A binder for this site on an AraC family transcriptional regulator from Paenibacillus faces a mixed chemical problem. Aromatic and aliphatic side chains lie among acidic loops, so the binder must cover nonpolar surface while accommodating the charges around it. The structures here are models, and every effect on binding is a prediction drawn from them, not a measurement.

The target sequence is MDIALNYGYETPEAFAKAFQRMHGVTPHMAKKKNVKLKSFPRISFQIQIKGETEMNYRIVEEQASTVIGKDVIIQKDAYTEIPIFVEGIWKDGTHDRINDLVGKPSGSLLYGYYFDFREDGTKRYLMGTDLPEGKEATEGLVTLHVPGQTYAVFDSRESIPDDSEIGLEIQNVWRRIYSEWFPSVGFEQVEGPCMEKYFWMDDTQEESICEVWIPVRRKI

The starting design, an 86-residue minibinder, is SKYLGEEGRDYLTREQRVELIRKLVREFKEATDEETKKKIIRVLYKQMAMNGAYKEVKEVFVEEFGITEEEFEKLLRELRDKYVYR

The two are predicted to dock like this:
């Protein structure tokens, strides 16, 4: 879950700036701490090297698509509201209905989509998957247009592992993206849905991974 | 080609998924330490959340514990609060 998306910012730059402010991490603060530590050169060097590990990412171009799923308006806190919504989806049979509609086997994975960010801090979250050509929404399902865009893609291995609660590792990835990655690269976020795509690491299904997909473009 | 990068990652048949769930539930019954119980419950929760396998998890719990579906719902809520979201 992404706490930063609870604030409903209208532009990527405004969103990134607000996220940094609320989470209390800036590039200048890290550099200031390194300056103070220069009185102990060996310690300063070790801390600076450890604190400057870059995030791994890839850049992916995707065609426009339509997704089908069930959505909810996140009023305050995605971290608490999305799990309740998702439980409804798998308890009431909606997960199977979506997969049947799109022609996939029962149990095929669904993904999360964040969109419709509003000034009052609300946003929408859809759990769903790609809608094949010629298929239409049925009662209780909605479609979402996903424009053709370039994405920066990160996975949950870019977080610090934390098993206190499910989902905290992906929140740490979101935090690092806005506090570390965007300030360090020549990309900016553009309008469009953000995605969380979940996978199993292998067929034992003991470990999973989540990818975060953020629409971006190169800065001028 | 389709990714299957997802390849093998979600290709378990329903029967294979039920077999995996049954193994996990039996291991949960036998587990004596909290860390093992936590790991198993989190995998079972992911089966429901990622694969929509709620019906399969319910059926296996009902069978393996000899409980009603109402009792399963109560147990699931308790396990979720204890191991998933606490």
């Amino acid at each position: 879950m992404d706490i930063a998306l609870n604030y409903g910012y209208e532009t990527p730059e405004a969103f990134a700036k607000a996220f940094q402010r609320m989470h209390g991490v800036t590039p200048h603060m890290a550099k200031k701490k390194n300056v103070k530590l220069k009185s102990f050169p060996r310690i300063s060097f070790q801390i600076q090297i450890k604190g400057e590990t870059e995030m791994n990412y890839r850049i992916v171009e995707e065609q426009a698509s339509t997704v089908i799923g069930k959505d909810v308006i996140i009023q305050k806190d995605a971290y608490t509201e999305i799990p309740i919504f998702v439980e409804g989806i798998w308890k009431d049979g909606t997960h199977d209905r979506i997969n049947d509609l799109v022609g996939k086997p029962s149990g095929s994975l669904l993904y999360g989509y964040y969109f419709d960010f509003r000034e009052d801090g609300t946003k929408r979250y859809l759990m769903g998957t790609d809608l094949p050509e010629g298929k239409e929404a049925t009662e209780g399902l909605v479609t979402l247009h996903v424009p053709g865009q370039t994405y920066a893609v990160f996975d949950s291995r870019e977080s610090i592992p934390d098993d206190s609660e499910i989902g905290l590792e992906i929140q740490n990835v979101w935090r690092r993206i806005y506090s570390e990655w965007f300030p360090s690269v020549g990309f900016e976020q553009v309008e469009g849905p953000c995605m969380e795509k979940y996978f199993w690491m292998d067929d034992t299904q003991e470990e999973s991974i989540c990818e975060v997909w953020i629409p971006v473009r190169r800065k001028i | 080609s389709k990714y299957l990068g997802e390849e093998g990652r979600d290709y378990l048949t329903r029967e294979q998924r039920v077999e995996l769930i049954r193994k996990l539930v039996r291991e949960f019954k036998e587990a004596t330490d909290e860390e093992t119980k936590k790991k198993i419950i989190r995998v079972l929760y992911k089966q429901m959340a990622m694969n929509g396998a709620y019906k399969e998890v319910k059926e296996v719990f009902v069978e393996e514990f000899g409980i009603t579906e109402e009792e399963f719902e109560k147990l699931l809520r308790e396990l979720r609060d204890k191991y998933v979201y606490r």

Each mutant is made from, and compared with, the best design so far, called the template.

The first mutant combines L20I and V43R. The binder's Leu20, in helix 1, rests against the target's Gln205, and its Val43, in helix 2, against the target's Glu206. The predicted hold on the target is firmer, and this mutant becomes the template. Ile20 keeps the old contact, while Arg43 forms a salt bridge with Glu206. Charge pairing is a plausible reason, although neither substitution is tested alone.

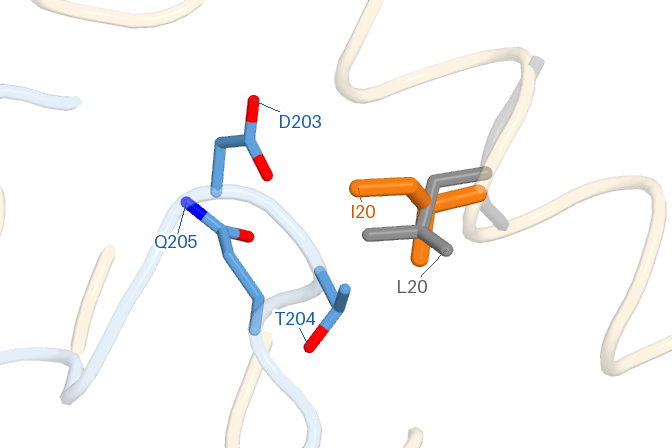
L20I beside the target's Asp203, Thr204 and Gln205, with the old side chain gray, the new one orange and target residues blue. Only one of the repeated predictions is pictured each time, with dashes for its possible hydrogen bonds; the text goes by what most predictions agree on, which may be fewer bonds.

Next come E6F and M50I. The binder's Glu6, in a loop, touches the target's Phe199 near the like-charged Glu211. Its Met50, in helix 2, hydrogen-bonds through the backbone to the target's His95 and nestles among Leu109, Tyr198, Phe199, Trp200 and Ser208. Predicted binding falls sharply, and the pair is discarded. No reliable docking emerges. Isoleucine branches close to the backbone and may fit this site poorly, but E6F could also be responsible.

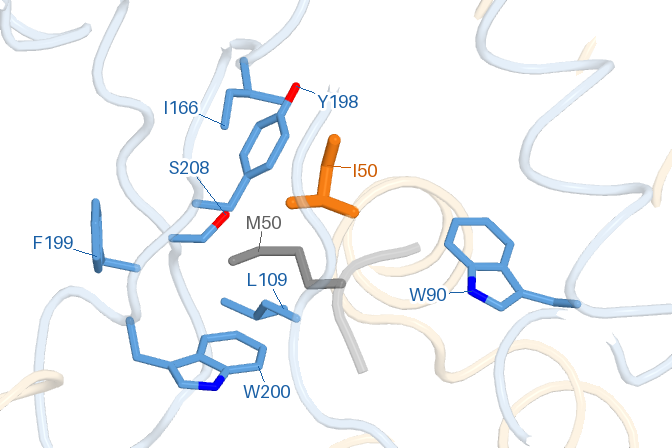
M50I among the target's Leu109, Tyr198, Phe199, Trp200 and Ser208.

M50L alters the same methionine alone. Binding is predicted to be about the same, so Met50 stays. Leucine retains the backbone bond and the contacts with the target's Tyr198 and Trp200, which apparently suffice.

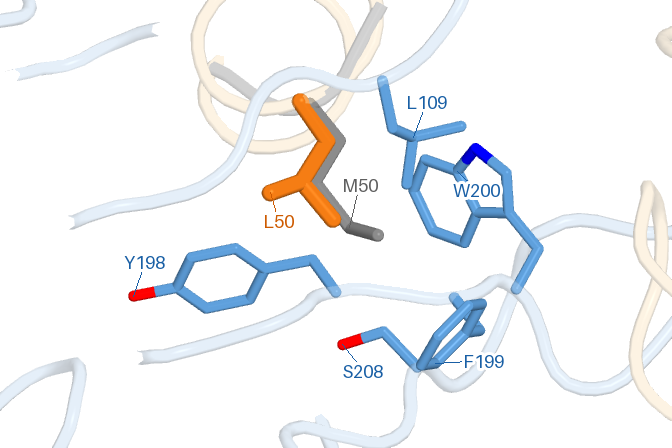
M50L near the target's Tyr198 and Trp200.

R80M replaces a helix 4 arginine that forms a salt bridge with the target's Glu87. In modeled binding the mutant is improved, and it becomes the template. Met80 makes no lasting target contact, but the binder's Lys39 now pairs with the target's Asp162, its Tyr45 reaches Ile166, and its Lys46 reaches Ile160. An exposed salt bridge can be worth little in water, and losing this one may let helix 2 settle more favorably.

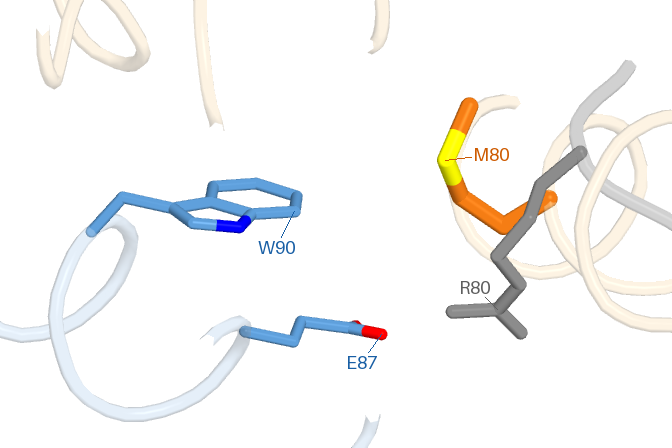
R80M near the target's Glu87 and Trp90.

A49F enlarges a helix 2 alanine that only grazes the target's Val86 and Trp90. The mutant is predicted to bind far more loosely and is set aside. The model cannot place it with confidence, perhaps because a rigid ring here crowds the target helix.

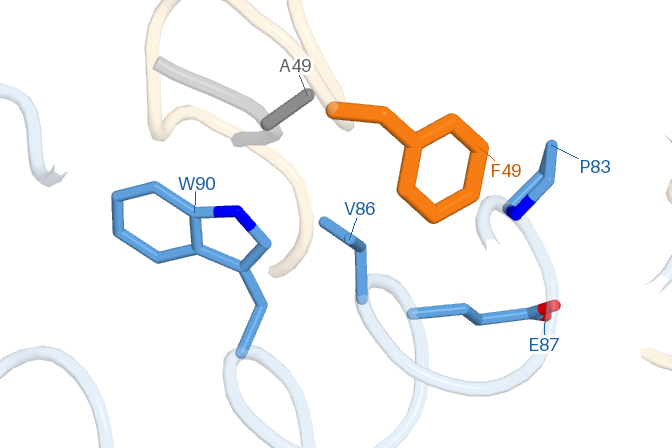
A49F facing the target's Val86 and Trp90.

L4F is paired with Y54E. The binder's Leu4, in a loop, brushes the target's Phe199 and Met201, while its Tyr54, in helix 3, lies against the target's Trp90 and Lys91. The pair is expected to weaken the complex greatly and is not kept. The binder shifts, and Phe4 meets the target's Trp200, Asp202 and Asp203. Glu54 gives up the tyrosine's packing and approaches the target's Glu87, so repulsion is a likely, though unproven, contributor.

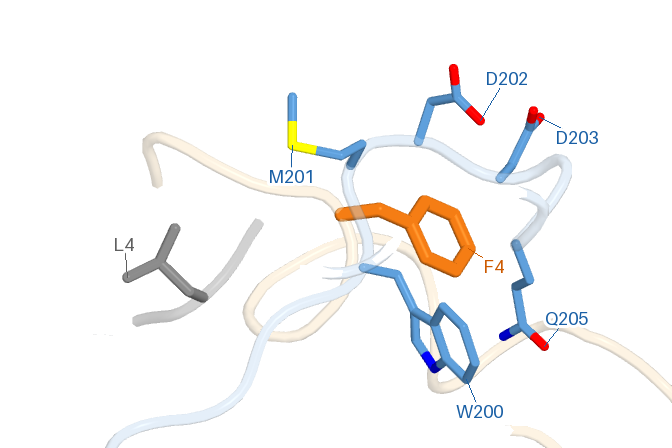
L4F near the target's Trp200, Asp202 and Asp203, with the old binder laid onto the new pose.

A49L returns to the alanine beside the target's Val86 and Trp90. The computed grip is much looser, so Ala49 remains. Leucine does contact Val86, but the binder's Lys39 loses its salt bridge and its Tyr85 no longer rests on the target's Glu87. Bulk branched near the helix may disturb the seating of the interface.

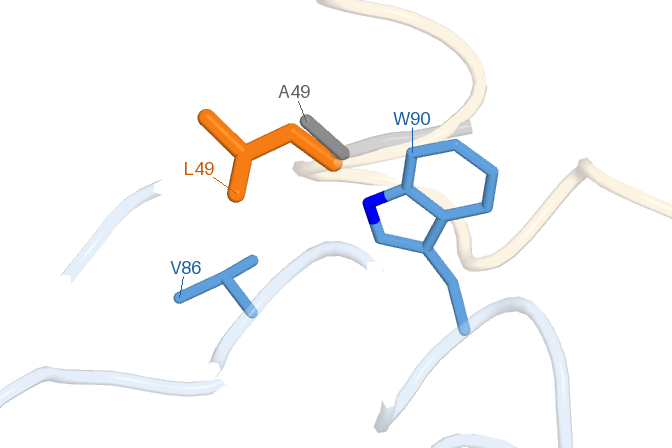
A49L beside the target's Val86 and Trp90.

Y3L and L4Y exchange neighboring loop residues. The binder's Tyr3 leans on the target's Met201, and its Leu4 skims Phe199 and Met201. Predicted binding moves in neither direction, and the template stands. Leu3 nearly loses Met201, whereas Tyr4 contacts the target's Phe199, Met201 and Ile209 and hydrogen-bonds to Glu211. Gain and loss may cancel.

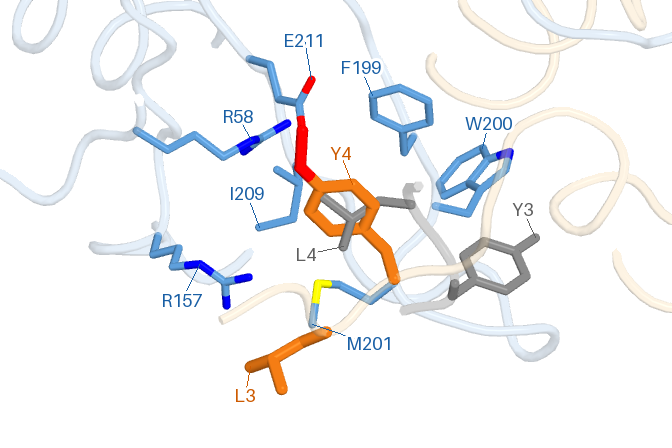
Y3L and L4Y near the target's Phe199, Met201, Ile209 and Glu211.

K46R changes a helix 2 lysine that lies along the target's Ile160 and Trp200 and hydrogen-bonds to Ser208 and the backbone of Glu158. The prediction is essentially unchanged binding, so lysine stays. Arginine preserves both hydrogen bonds and adds a salt bridge to Glu158, but leaves Trp200. Either long, positive side chain seems to serve.

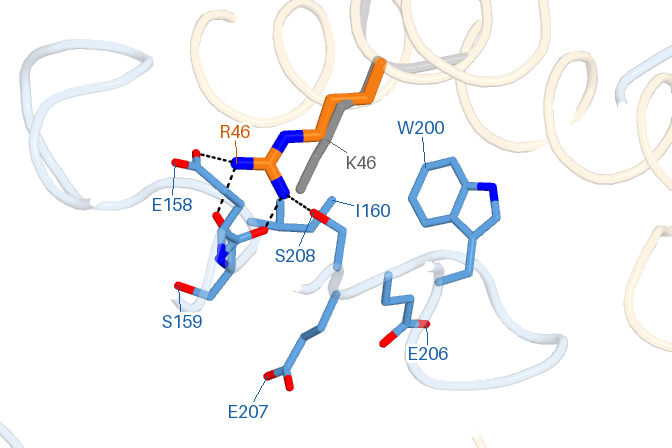
K46R among the target's Glu158, Ile160, Trp200 and Ser208.

Another mutant joins L12I to A49L. The binder's Leu12, in a loop, touches the target's Asp203 and Gln205, and its Ala49 lies just within reach of Val86 and Trp90. Modeled binding is severely impaired, and both substitutions are dropped. The binder changes position, Ile12 keeps only Gln205, and Leu49 presses on the target's Val86 and Tyr198. The earlier result with A49L alone suggests that it could account for the loss.

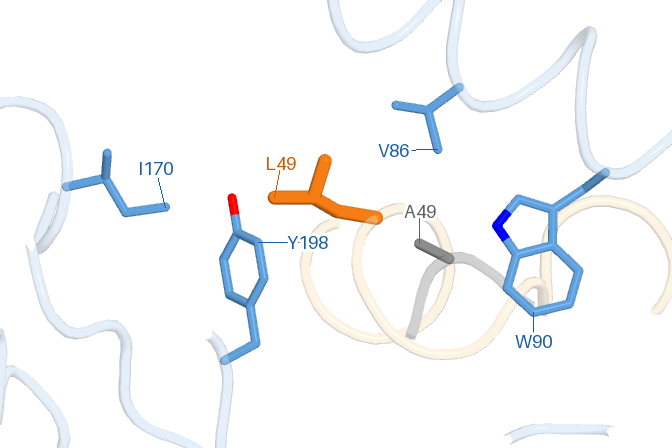
A49L near the target's Val86, Trp90 and Tyr198.

M50V is combined with G52L. In this template the binder's Met50 contacts the target's Leu109, Trp200 and Ser208, and its Gly52, in a loop, lightly touches Trp90 and His95. The mutant is predicted to bind much less tightly and is rejected. No dependable arrangement is found. Valine shares isoleucine's early branch, and leucine may not fit where glycine turns the chain, but the effects cannot be separated.

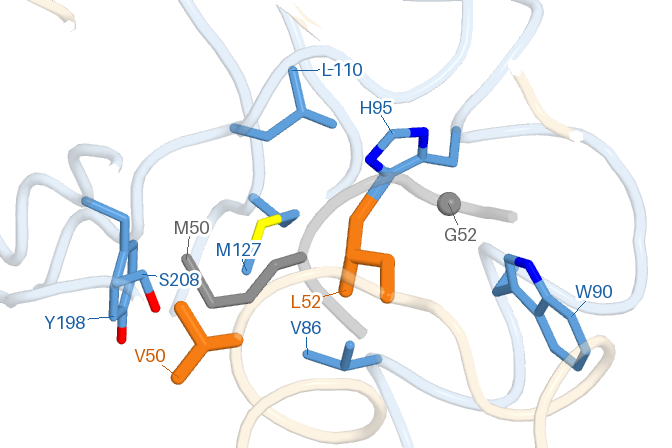
M50V and G52L near the target's Trp90, His95, Tyr198 and Ser208.

E73Y replaces a helix 4 glutamate paired with the target's Lys91. It is expected to destabilize the complex markedly, so Glu73 is retained. The binder's placement becomes uncertain, leaving no contacts to show whether the lost charge or the added ring is responsible.

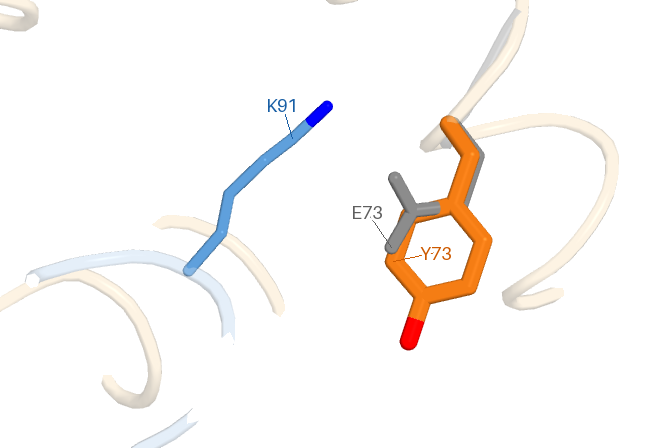
E73Y near the target's Lys91, with the mutant laid onto the earlier design's pose.

E35L comes with L76I. The binder's Glu35, in helix 2, sits at the fringe of the target's Asp162 and Asp163, and its Leu76, in helix 4, touches Trp90. The predicted hold is neither firmer nor looser, and the template is unchanged. Leu35 contacts Asp162, while Ile76 loses Trp90. The binder's Glu73 also parts from the target's Lys91, so a broken salt bridge alone probably does not explain E73Y.

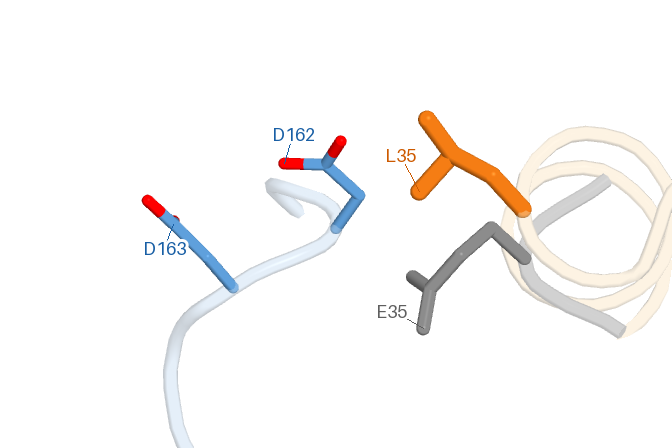
E35L beside the target's Asp162 and Asp163.

R42K alters a helix 2 arginine that rests on the target's Ile166 and hydrogen-bonds to the backbone of Ser164. Computed binding stays about level, and arginine is kept. Lysine makes both contacts and also bonds to the backbone of the target's Asp162. A long side chain with a hydrogen-bond donor at its tip appears sufficient.

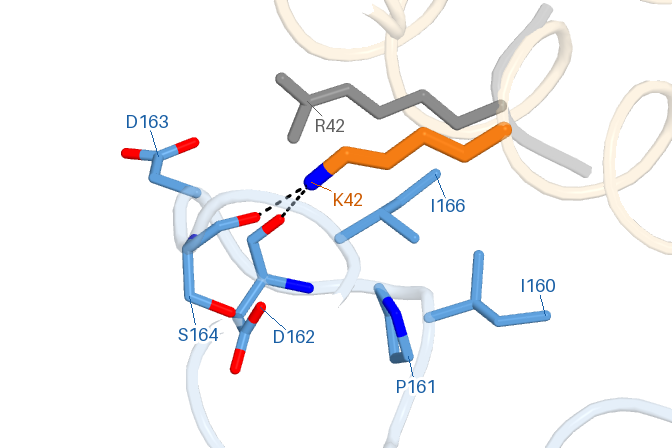
R42K near the target's Asp162, Ser164 and Ile166.

A49R and M50F change adjacent binder residues, the alanine near the target's Val86 and Trp90 and the methionine against Leu109, Trp200 and Ser208. Binding is predicted to match the template's, and the pair is not adopted. Arg49 touches the target's Val86 and hydrogen-bonds to Tyr198, while Phe50 keeps methionine's partners and adds Ile160 and Tyr198. Size alone therefore cannot explain the results at position 49. Arginine's slender, flexible chain may find room that leucine and phenylalanine cannot, or Phe50 may compensate.

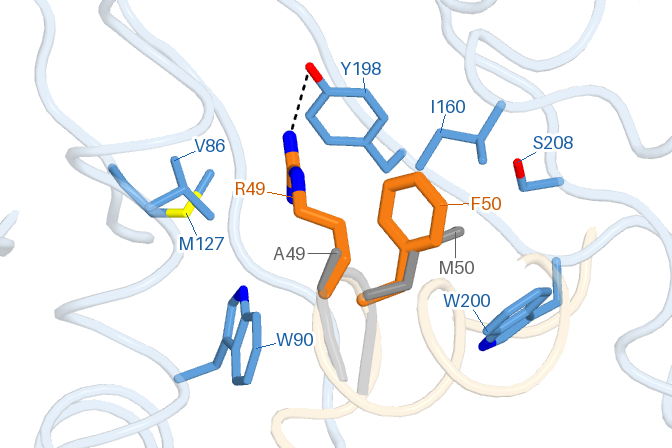
A49R and M50F among the target's Val86, Ile160, Tyr198 and Trp200.

Y85A trims a loop tyrosine that contacts the target's Pro83 and hydrogen-bonds to Glu87. Modeled binding is about unchanged, and Tyr85 remains. Alanine makes no persistent target contact, suggesting that these peripheral interactions contribute little.

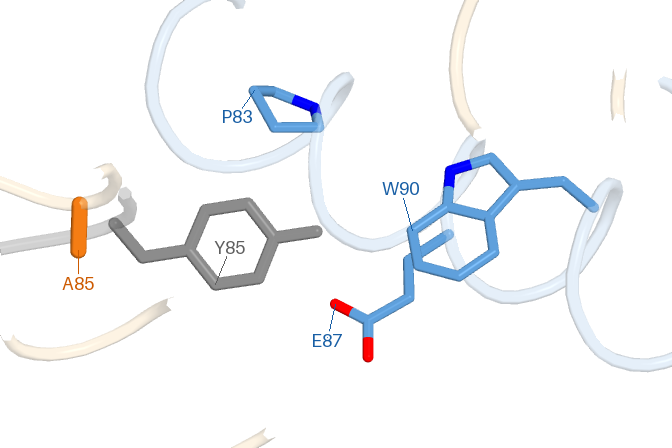
Y85A near the target's Pro83 and Glu87.

The best design carries L20I, V43R and R80M. Its interface is modeled with confidence, and it is predicted to bind far better than the starting design.

Its sequence is SKYLGEEGRDYLTREQRVEIIRKLVREFKEATDEETKKKIIRRLYKQMAMNGAYKEVKEVFVEEFGITEEEFEKLLRELMDKYVYR

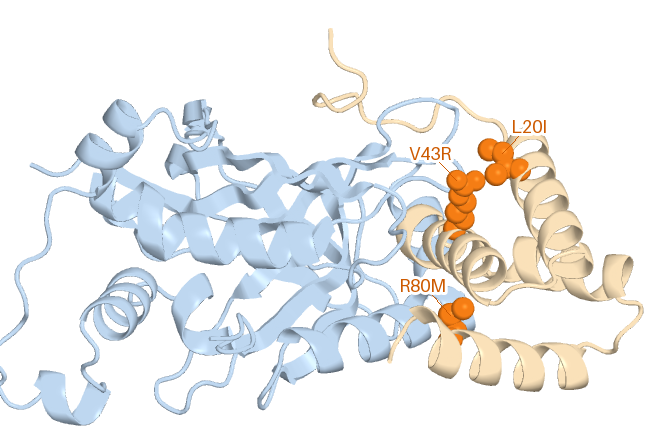
The final complex, with the target pale blue, the binder pale orange and the substituted side chains as orange spheres.

The predictions favor a binder that covers the target's two tryptophans, with helix 2 supplying most of the contacts. The binder's Tyr45, Met48, Tyr54 and Leu76 gather around the target's Trp90, while its Lys46, Met50 and Asn51 meet Trp200. Position 50 suits methionine or leucine, and accepts phenylalanine alongside Arg49. Positions 42 and 46 take either lysine or arginine, whose stems cover nonpolar surface while their tips donate hydrogen bonds. Arg43 and Ile20 are favored as a pair, although in the final model Arg43 rests on the target's Ile160 without its earlier salt bridge. Methionine is preferred to arginine at position 80.

The models argue against leucine or phenylalanine at binder position 49 and tyrosine at 73. Isoleucine or valine at 50, leucine at 52 and glutamate at 54 are also suspect, though each is seen only with another substitution. Added contacts at the edges bring no clear predicted gain, so the fit around the two tryptophans appears to deserve priority.